How does an antibody grip a surface where acidic and basic side chains sit side by side, interrupted by small nonpolar patches? A charge that suits one neighbour may repel the next, and burying either costs it its water. That is the problem posed by this site on a TNase-like domain-containing protein from Gammaproteobacteria.

The target sequence: MTDYHHYRCHVSRVVDGDTVDLVVDLGFRISIDVRVRLAGIDAPERYTEDGKKATARMNELASGITSVRTEKTGKYGRWLATLHDRDGRDINALLVEEGHARLWR

The starting antibody Fv: VH: EVQLVQSGAEVKKPGASVKVSCKASGYTFTNYSIHWVRQAPGQGLEWIGGISPRDGYAFYRRKFQGRVTMTADTSTSTVYMELSSLRSEDTAVYYCARRTENSILIWLYWGQGTLVTVSS VL: DVQVTQSPSSLSASVGDRVTITCRSSQSLRTYFGFDALSWYLHKPGKAPQLLIYEGSNRASGVPDRFSGSGSGTDFTLTISSLQPEDFATYYCQQSFGKERTFGQGTKVEIK

In silico complex, binder last:
């Protein structure tokens, strides 16, 4: 299967457990700043106790995130994305495994 | 080949703690979380929690929060599960399990099980 | 808080019989990615659990063709098309949609 929209990146800001700001490298010395929502998962609202834990965990993982697979923009104009770290771990899936997010419909 | 080898059976008194080990081999230890599942006599399977060995991040089923501690030793490729304040209902076979390469949601590789008996 | 319930709790069958076991979830297990977060395991006393079916309907590697998973959303079925002597065991469904993984209560398949 052809893999589309896979880019190197780094996290510039963690908004909450399922939303981050990225600097995405498009090649040719071109980078963009984009806010993405993690596809297929739902973290608790950031002001709740569980949401604060999810945000804290995302902050711990953020420095290791090195690539993004972007998908179509969501209903509200945000890009939906899957994040990977330098060792290839799927961060969206990791947050679900660790109980900081649940799968989304 | 992936293998998970657990420590031997334990007999404990109520109120004590037990620490079960699970030694992994045949893969890059830090790339995959290890989960723990138990079965009490006459009961079904019950998930306890898991640990990511990369950074030692443990996550527990709410029922066990406060009584269970999971740790990982990357130098020996071994995870440990310690259950404290033991009760008779904690008598069970405890299994460690590793997820598949393709999904964090399922466990393909299992340890042989460790019987923990809590008797007064 | 996602709950799964199996039916029946036990059944008796003969070698060669078609066996069906159902698993019902308190809420839909269908994910954004188009699969259902439901797995089936086989467990025999003295042995580790064995994965049979994942993502609702995918057979795990090495699992015989007589095992199949079907259904979606809230209702799932494990079918054994022709029961073999080694298939007498307890079967568990397991959901992974919620924050905690939970197993059904199990279905014991016994020799008639």
């Amino acid at each position: 299967m052809t893999d589309y929209h896979h880019y190197r990146c780094h996290v510039s800001r963690v908004v909450d457990g399922d939303t981050v700001d990225l600097v995405v490298d498009l090649g040719f010395r071109i980078s963009i700043d984009v806010r993405v929502r993690l596809a297929g998962i739902d973290a608790p609202e950031r002001y709740t106790e569980d949401g604060k834990k999810a945000t804290a965990r995302m902050n711990e993982l953020a420095s290791g995130i090195t690539s993004v697979r972007t998908e179509k923009t969501g209903k509200y104009g945000r890009w939906l994305a899957t994040l990977h770290d330098r060792d290839g771990r799927d961060i969206n899936a990791l947050l679900v495994e660790e109980g900081h997010a649940r799968l989304w419909r | 080949e992936v293998q998970l080898v657990q420590s031997g059976a334990e007999v404990k008194k109520p109120g004590a703690s037990v620490k079960v080990s699970c030694k992994a081999s045949g893969y890059t230890f830090t790339n995959y979380s290890i989960h723990w599942v138990r079965q009490a006599p006459g009961q079904g399977l019950e998930w306890i929690g898991g640990i990511s060995p990369r950074d030692g991040y443990a996550f527990y089923r709410r029922k066990f929060q406060g009584r269970v501690t999971m740790t990982a030793d990357t130098s020996t490729s071994t995870v440990y599960m310690e259950l404290s304040s033991l009760r008779s209902e904690d008598t069970a076979v405890y299994y460690c399990a590793r997820r598949t390469e393709n999904s964090i949601l399922i466990w393909l590789y299992w340890g042989q099980g460790t019987l923990v008996t809590v008797s007064s | 808080d996602v709950q799964v319930t199996q039916s029946p709790s036990s059944l008796s069958a003969s070698v060669g019989d078609r066996v069906t076991i159902t698993c019902r979830s308190s809420q839909s297990l269908r994910t954004y990615f188009g699969f259902d977060a439901l797995s089936w395991y086989l467990h025999k006393p003295g042995k580790a659990p064995q994965l049979l079916i994942y993502e609702g309907s995918n057979r795990a590697s090495g699992v015989p063709d007589r095992f199949s998973g079907s259904g979606s959303g809230t209702d799932f079925t494990l079918t054994i098309s022709s029961l073999q002597p080694e298939d007498f065991a307890t079967y568990y469904c397991q959901q992974s949609f919620g924050k905690e993984r939970t197993f059904g209560q199990g279905t014991k398949v016994e020799i008639k």

Nobody has measured binding here; every structure and outcome is a computed prediction. Antibody residues carry HC or LC for heavy or light chain, unprefixed residues belong to the target, and numbering is sequential along each chain. Each variant is built on the incumbent, the best design so far.

LC Phe33 rests on Gly40, while LC Arg101 lies against Glu97 and hydrogen-bonds to its backbone. Do LC F33Y and LC R101F improve, impair or maintain binding? They are predicted to impair it. No reliable binding arrangement emerges. Phenylalanine cannot make arginine's hydrogen bond, but either mutation could be responsible.

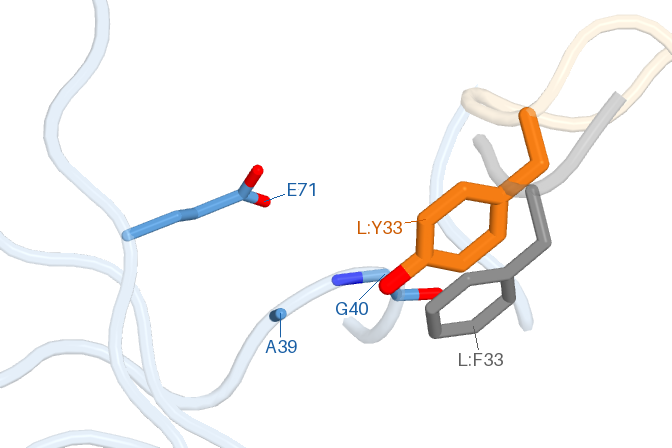
LC F33Y near Ala39, Gly40 and Glu71, with the old side chain gray, the new one orange and target residues blue. Each close-up shows one of several predicted models, with close polar atoms joined by dashes; the description keeps to bonds found in a majority of the models.

HC Phe59 covers Glu97 and Glu98, and LC Phe97 touches Leu103 and Arg105. What is the verdict on HC F59W with LC F97L? Strongly detrimental, in the prediction. The antibody finds no convincing position, perhaps because one or both contacts depend on phenylalanine's shape.

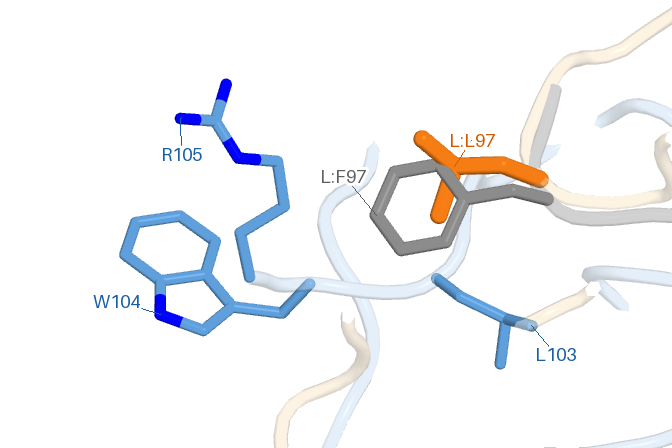
LC F97L beside Leu103, Trp104 and Arg105.

HC Ser52 hydrogen-bonds to Arg89. With HC S52Q, plus HC F59K replacing the ring over Glu97 and Glu98, how would the antibody fare? Likely far worse than the incumbent. Lysine near glutamates sounds attractive, but there is no dependable structure to show what either mutation does.

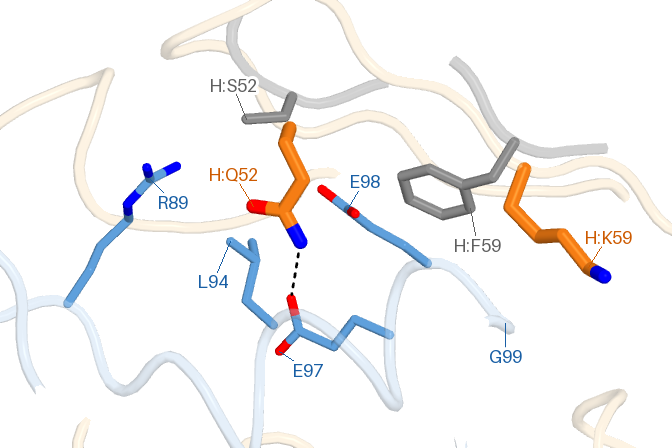
HC S52Q and HC F59K near Arg89, Glu97 and Glu98.

Is it an improvement to combine HC S52D, at the Arg89 hydrogen bond, with LC F97Y, against Leu103 and Arg105? No, it is a large predicted step backward. The docking becomes uncertain. Aspartate might suffer from nearby acids, or the added hydroxyl might not fit.

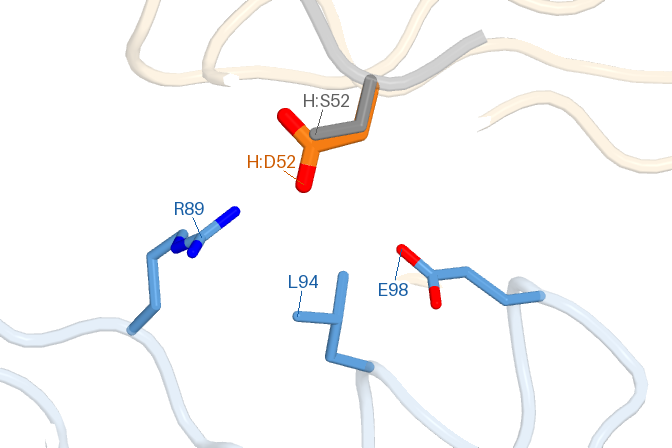
HC S52D, overlaid on the earlier pose, with Arg89, Leu94 and Glu98.

HC Asp55 forms a salt bridge with Arg57 but sits close to Glu60. Does HC D55K, together with HC S52R at the Arg89 contact, strengthen or weaken the grip? It greatly weakens the predicted grip. No clear pose remains, plausibly because both new positive charges would face arginines.

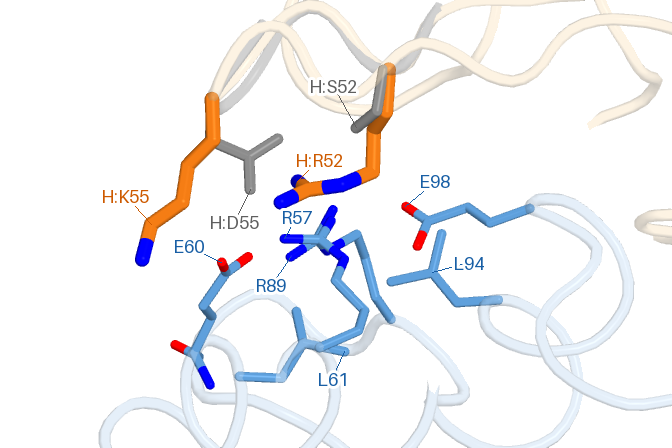
HC S52R and HC D55K, overlaid on the earlier pose, near Arg57, Glu60 and Arg89.

What does LC F33Y alone, at the CDR-L1 contact with Gly40, do to binding? It is expected to maintain it, and the incumbent stays. Tyrosine keeps that contact and hydrogen-bonds to the Ala39 backbone, while HC Arg99 gains a salt bridge to Glu97, all without net benefit. This points to LC R101F as the likelier culprit in the earlier pair.

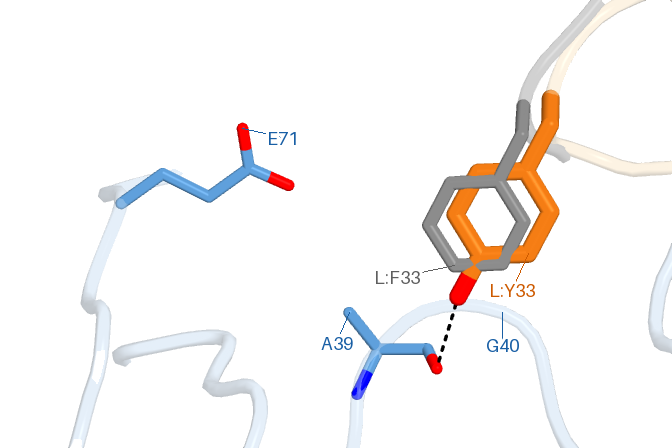
LC F33Y with Ala39, Gly40 and Glu71.

HC Arg54 lies against Asp87 and forms a salt bridge with it, close to the similarly charged Arg89. The verdict on HC R54S? Severely detrimental, as modelled. The antibody cannot be placed reliably, suggesting that the Asp87 contact is worth more than any relief from repulsion.

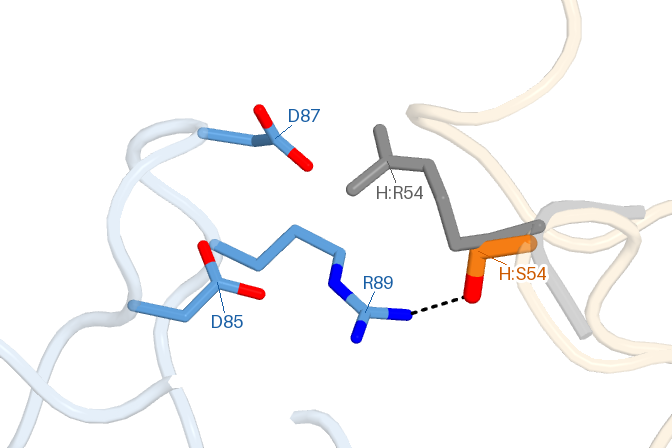
HC R54S near Asp85, Asp87 and Arg89.

HC Ser33 hydrogen-bonds to Glu97, which HC Arg99 only grazes. How would a variant with HC S33N and HC R99Q fare? Likely much worse. Its placement is unresolved; a disturbed hydrogen bond or the loss of positive charge near Glu97 could be the cause.

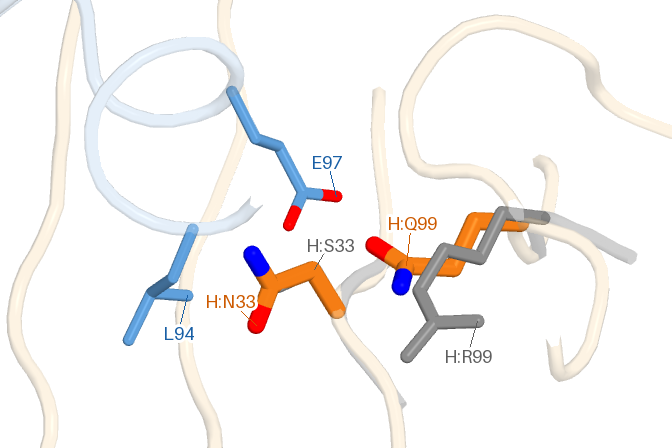
HC S33N and HC R99Q, overlaid on the earlier pose, beside Leu94 and Glu97.

HC Leu105 in CDR-H3 touches Leu103, and LC Lys99 in CDR-L3 pairs with Asp50. Do HC L105F and LC K99R beat the incumbent? Yes, this is a predicted improvement, and both carry forward. The phenylalanine spans Val96 and Leu103. The arginine keeps the salt bridge and lies against Pro44, Asp50 and the stretch from Gly99 to Arg102.

Elsewhere, LC Gln27 gains a hydrogen bond to Arg102, while HC Tyr57 loses packing on His100 and LC Arg101 on Glu97. Both mutations preserve the original chemistry while covering more surface, which may explain the gain, though their contributions cannot be separated.

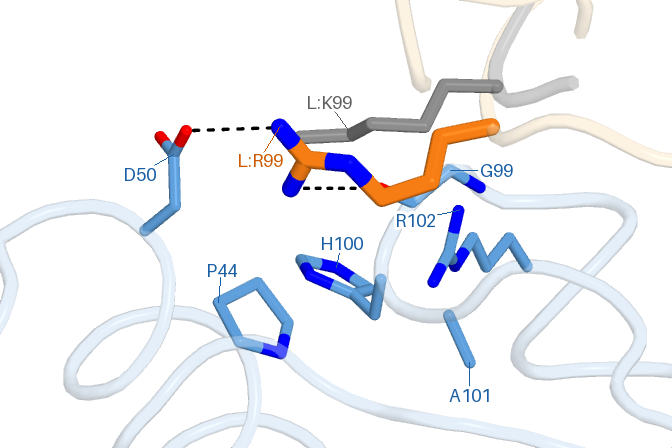
LC K99R with Pro44, Asp50 and Gly99 through Arg102.

HC Tyr57 leans on Arg57 and Glu98 and hydrogen-bonds to His100. Does HC Y57M tighten or loosen the hold? It sharply loosens the modelled hold. No trustworthy complex appears, probably because methionine supplies neither the flat ring nor the hydroxyl.

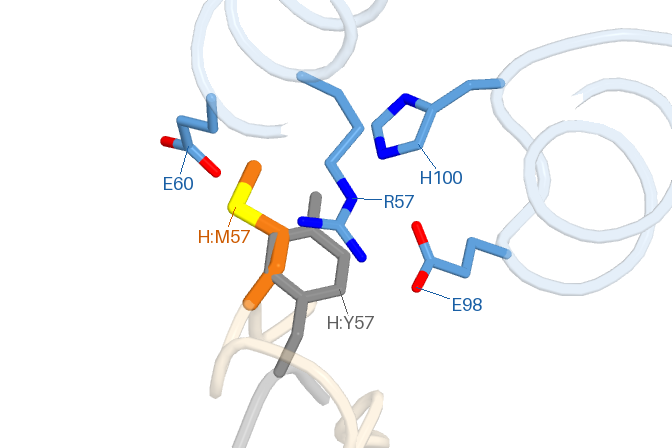
HC Y57M among Arg57, Glu98 and His100.

LC Arg30 in CDR-L1 only brushes Arg105. Does LC R30Y help, hurt or preserve binding? It is predicted to help, and joins the incumbent. Tyrosine settles against Arg105, and a neutral ring is presumably a better neighbour for arginine than another positive charge.

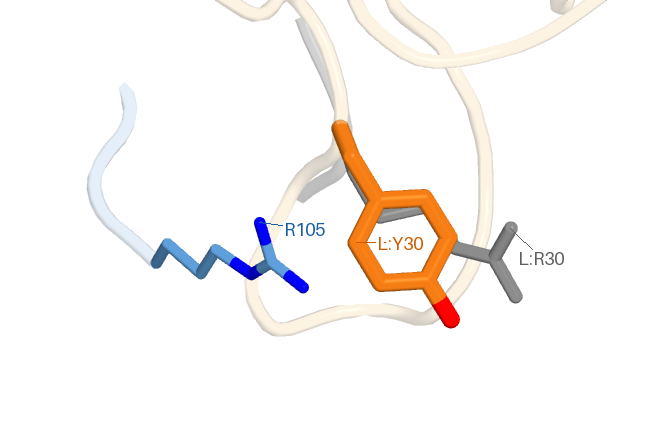
LC R30Y beside Arg105.

HC Asp55 pairs with Arg57, and HC Tyr57 contacts Arg57, Glu98 and His100. What is the call on HC D55I with HC Y57L? Highly detrimental, by prediction. The binding geometry is uncertain, but these aliphatic side chains can reproduce neither the salt bridge nor the hydrogen bond, a likely cost.

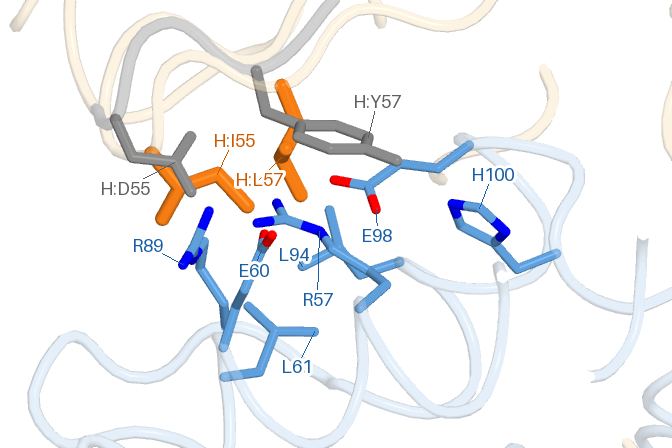
HC D55I and HC Y57L, overlaid on the earlier pose, near Arg57, Glu98 and His100.

LC Arg101 now makes only glancing contact with Val96 and Glu97. How would the antibody do with LC R101W? Likely worse than the incumbent. Tryptophan does press against Glu97, so the contacts do not explain the decline. Arginine's charge may help even at a distance.

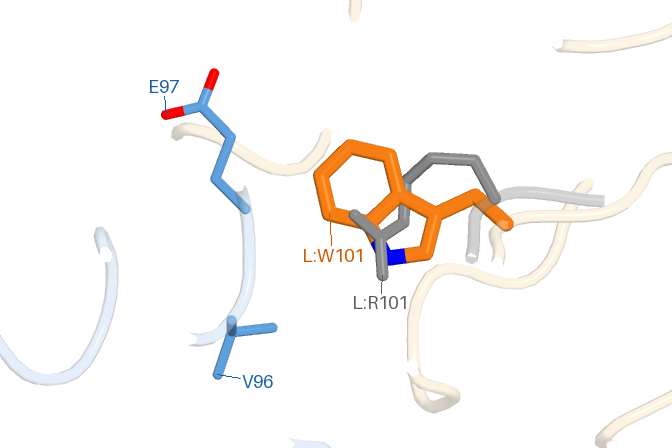
LC R101W next to Val96 and Glu97.

Is it a step forward to combine LC R101W, at that glancing contact, with HC S33I, which replaces a hydrogen-bond partner of Glu97? No, the prediction is roughly equal, and neither is kept. Both new side chains touch Glu97, HC Arg99 forms a salt bridge with it, and HC Ile104 takes over Val96 from HC Phe105. Isoleucine appears to offset tryptophan's cost, perhaps through this repacking.

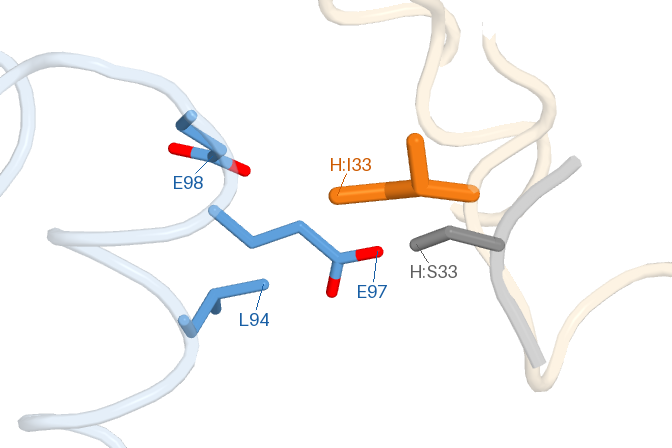
HC S33I with Leu94, Glu97 and Glu98.

LC Arg99 pairs with Asp50 and lies along Pro44, Gly99, Ala101 and Arg102. Does LC R99N strengthen or weaken the grip? It weakens the computed grip greatly. Asparagine scarcely reaches Gly99, Ala101 and Arg102, and a new salt bridge from HC Arg54 to Asp85 does not compensate. Length and positive charge, shared by lysine and arginine, seem to matter here.

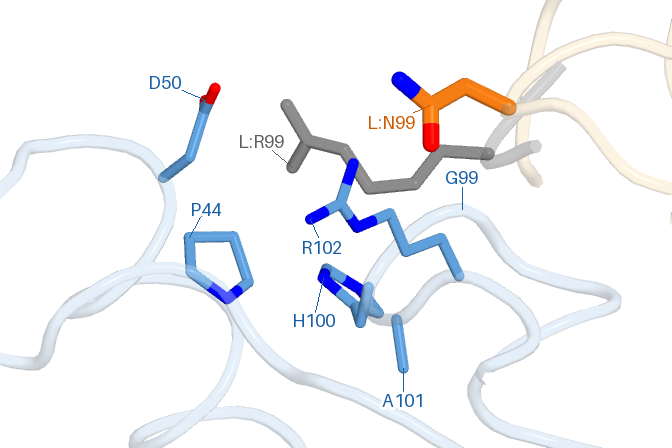
LC R99N near Pro44, Asp50 and Gly99 through Arg102.

What happens to binding with HC S52Y at the Arg89 hydrogen bond and HC F59I over Glu97 and Glu98? It is predicted to suffer badly. No credible pose is found. Every variant at either position has done poorly, but always with two mutations, so the blame stays unassigned.

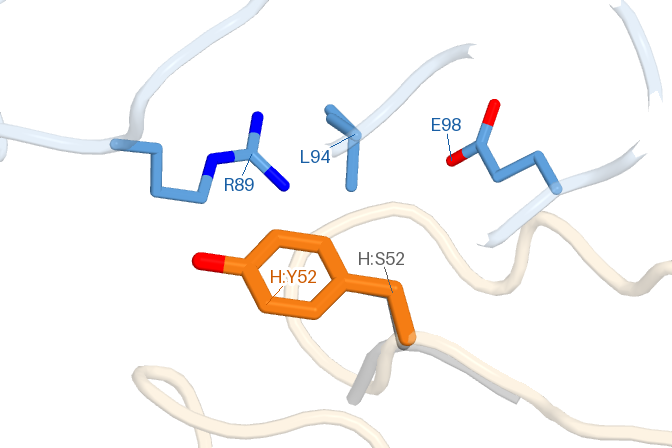
HC S52Y, overlaid on the earlier pose, near Arg89, Leu94 and Glu98.

HC Asp55 bridges to Arg57, while LC Arg101 skims Val96 and Glu97. The verdict on HC D55Y with LC R101H? Very detrimental, as computed. Tyrosine rests on Arg57 and Leu61, histidine hardly engages, and HC Arg99 pairs with Glu97 but also approaches the positive Arg89. The new packing probably cannot repay the loss of one or both original charges.

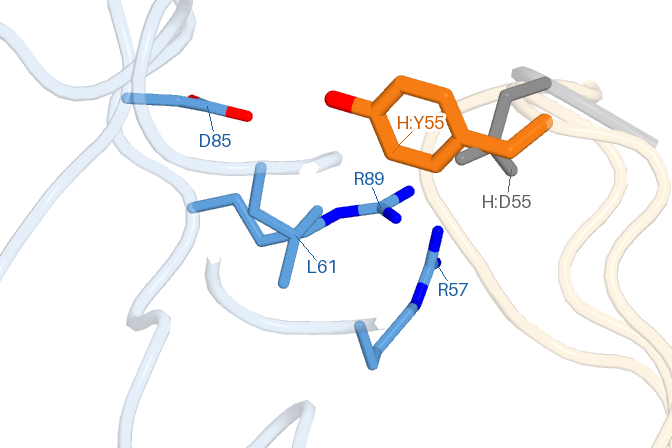
HC D55Y with Arg57, Leu61, Asp85 and Arg89.

The best design overall carries HC L105F, LC K99R and LC R30Y. It is predicted to be far better than the start, with moderate confidence in its modelled interface.

Its sequence: VH: EVQLVQSGAEVKKPGASVKVSCKASGYTFTNYSIHWVRQAPGQGLEWIGGISPRDGYAFYRRKFQGRVTMTADTSTSTVYMELSSLRSEDTAVYYCARRTENSIFIWLYWGQGTLVTVSS VL: DVQVTQSPSSLSASVGDRVTITCRSSQSLYTYFGFDALSWYLHKPGKAPQLLIYEGSNRASGVPDRFSGSGSGTDFTLTISSLQPEDFATYYCQQSFGRERTFGQGTKVEIK

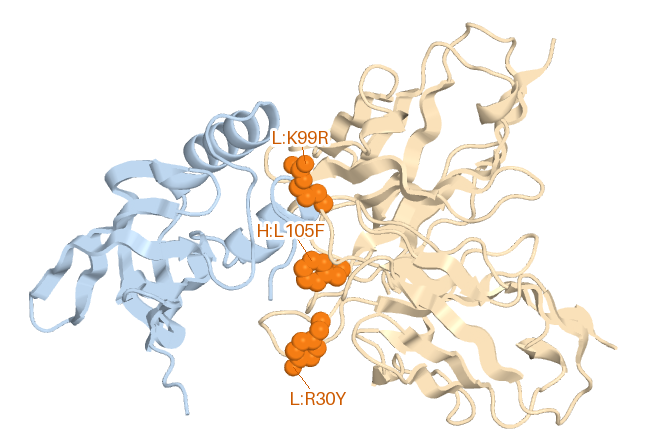
The final complex, with the target pale blue, the antibody pale orange and side chains that differ from the start as orange spheres.

For this target, the predictions favor hydrogen-bond donors around the helix residue Glu97, supplied by HC Ser33 and HC His35, with nonpolar cover from HC Phe59 and HC Ile104. In CDR-H2, they favor arginine at HC 54 for Asp87 and tyrosine at HC 57 for Arg57, Glu98 and His100. Keeping the small HC Ser52, the acidic HC Asp55 and the ring of HC Phe59 also looks prudent, though that evidence comes from paired mutations.

Along the target's C-terminal loop, they favor a long, positive arginine at LC 99 reaching Asp50, tyrosine at LC 30 against Arg105, and a hydrophobic side chain such as phenylalanine at HC 105 over Leu103. LC Tyr32 and LC Phe97 add aromatic packing and backbone hydrogen bonds. The predictions argue against shortening salt-bridge partners, facing the target's arginines with more positive charge, or swapping LC Arg101 for a ring without a compensating change. Extra surface seems most useful when the existing charge pairs survive.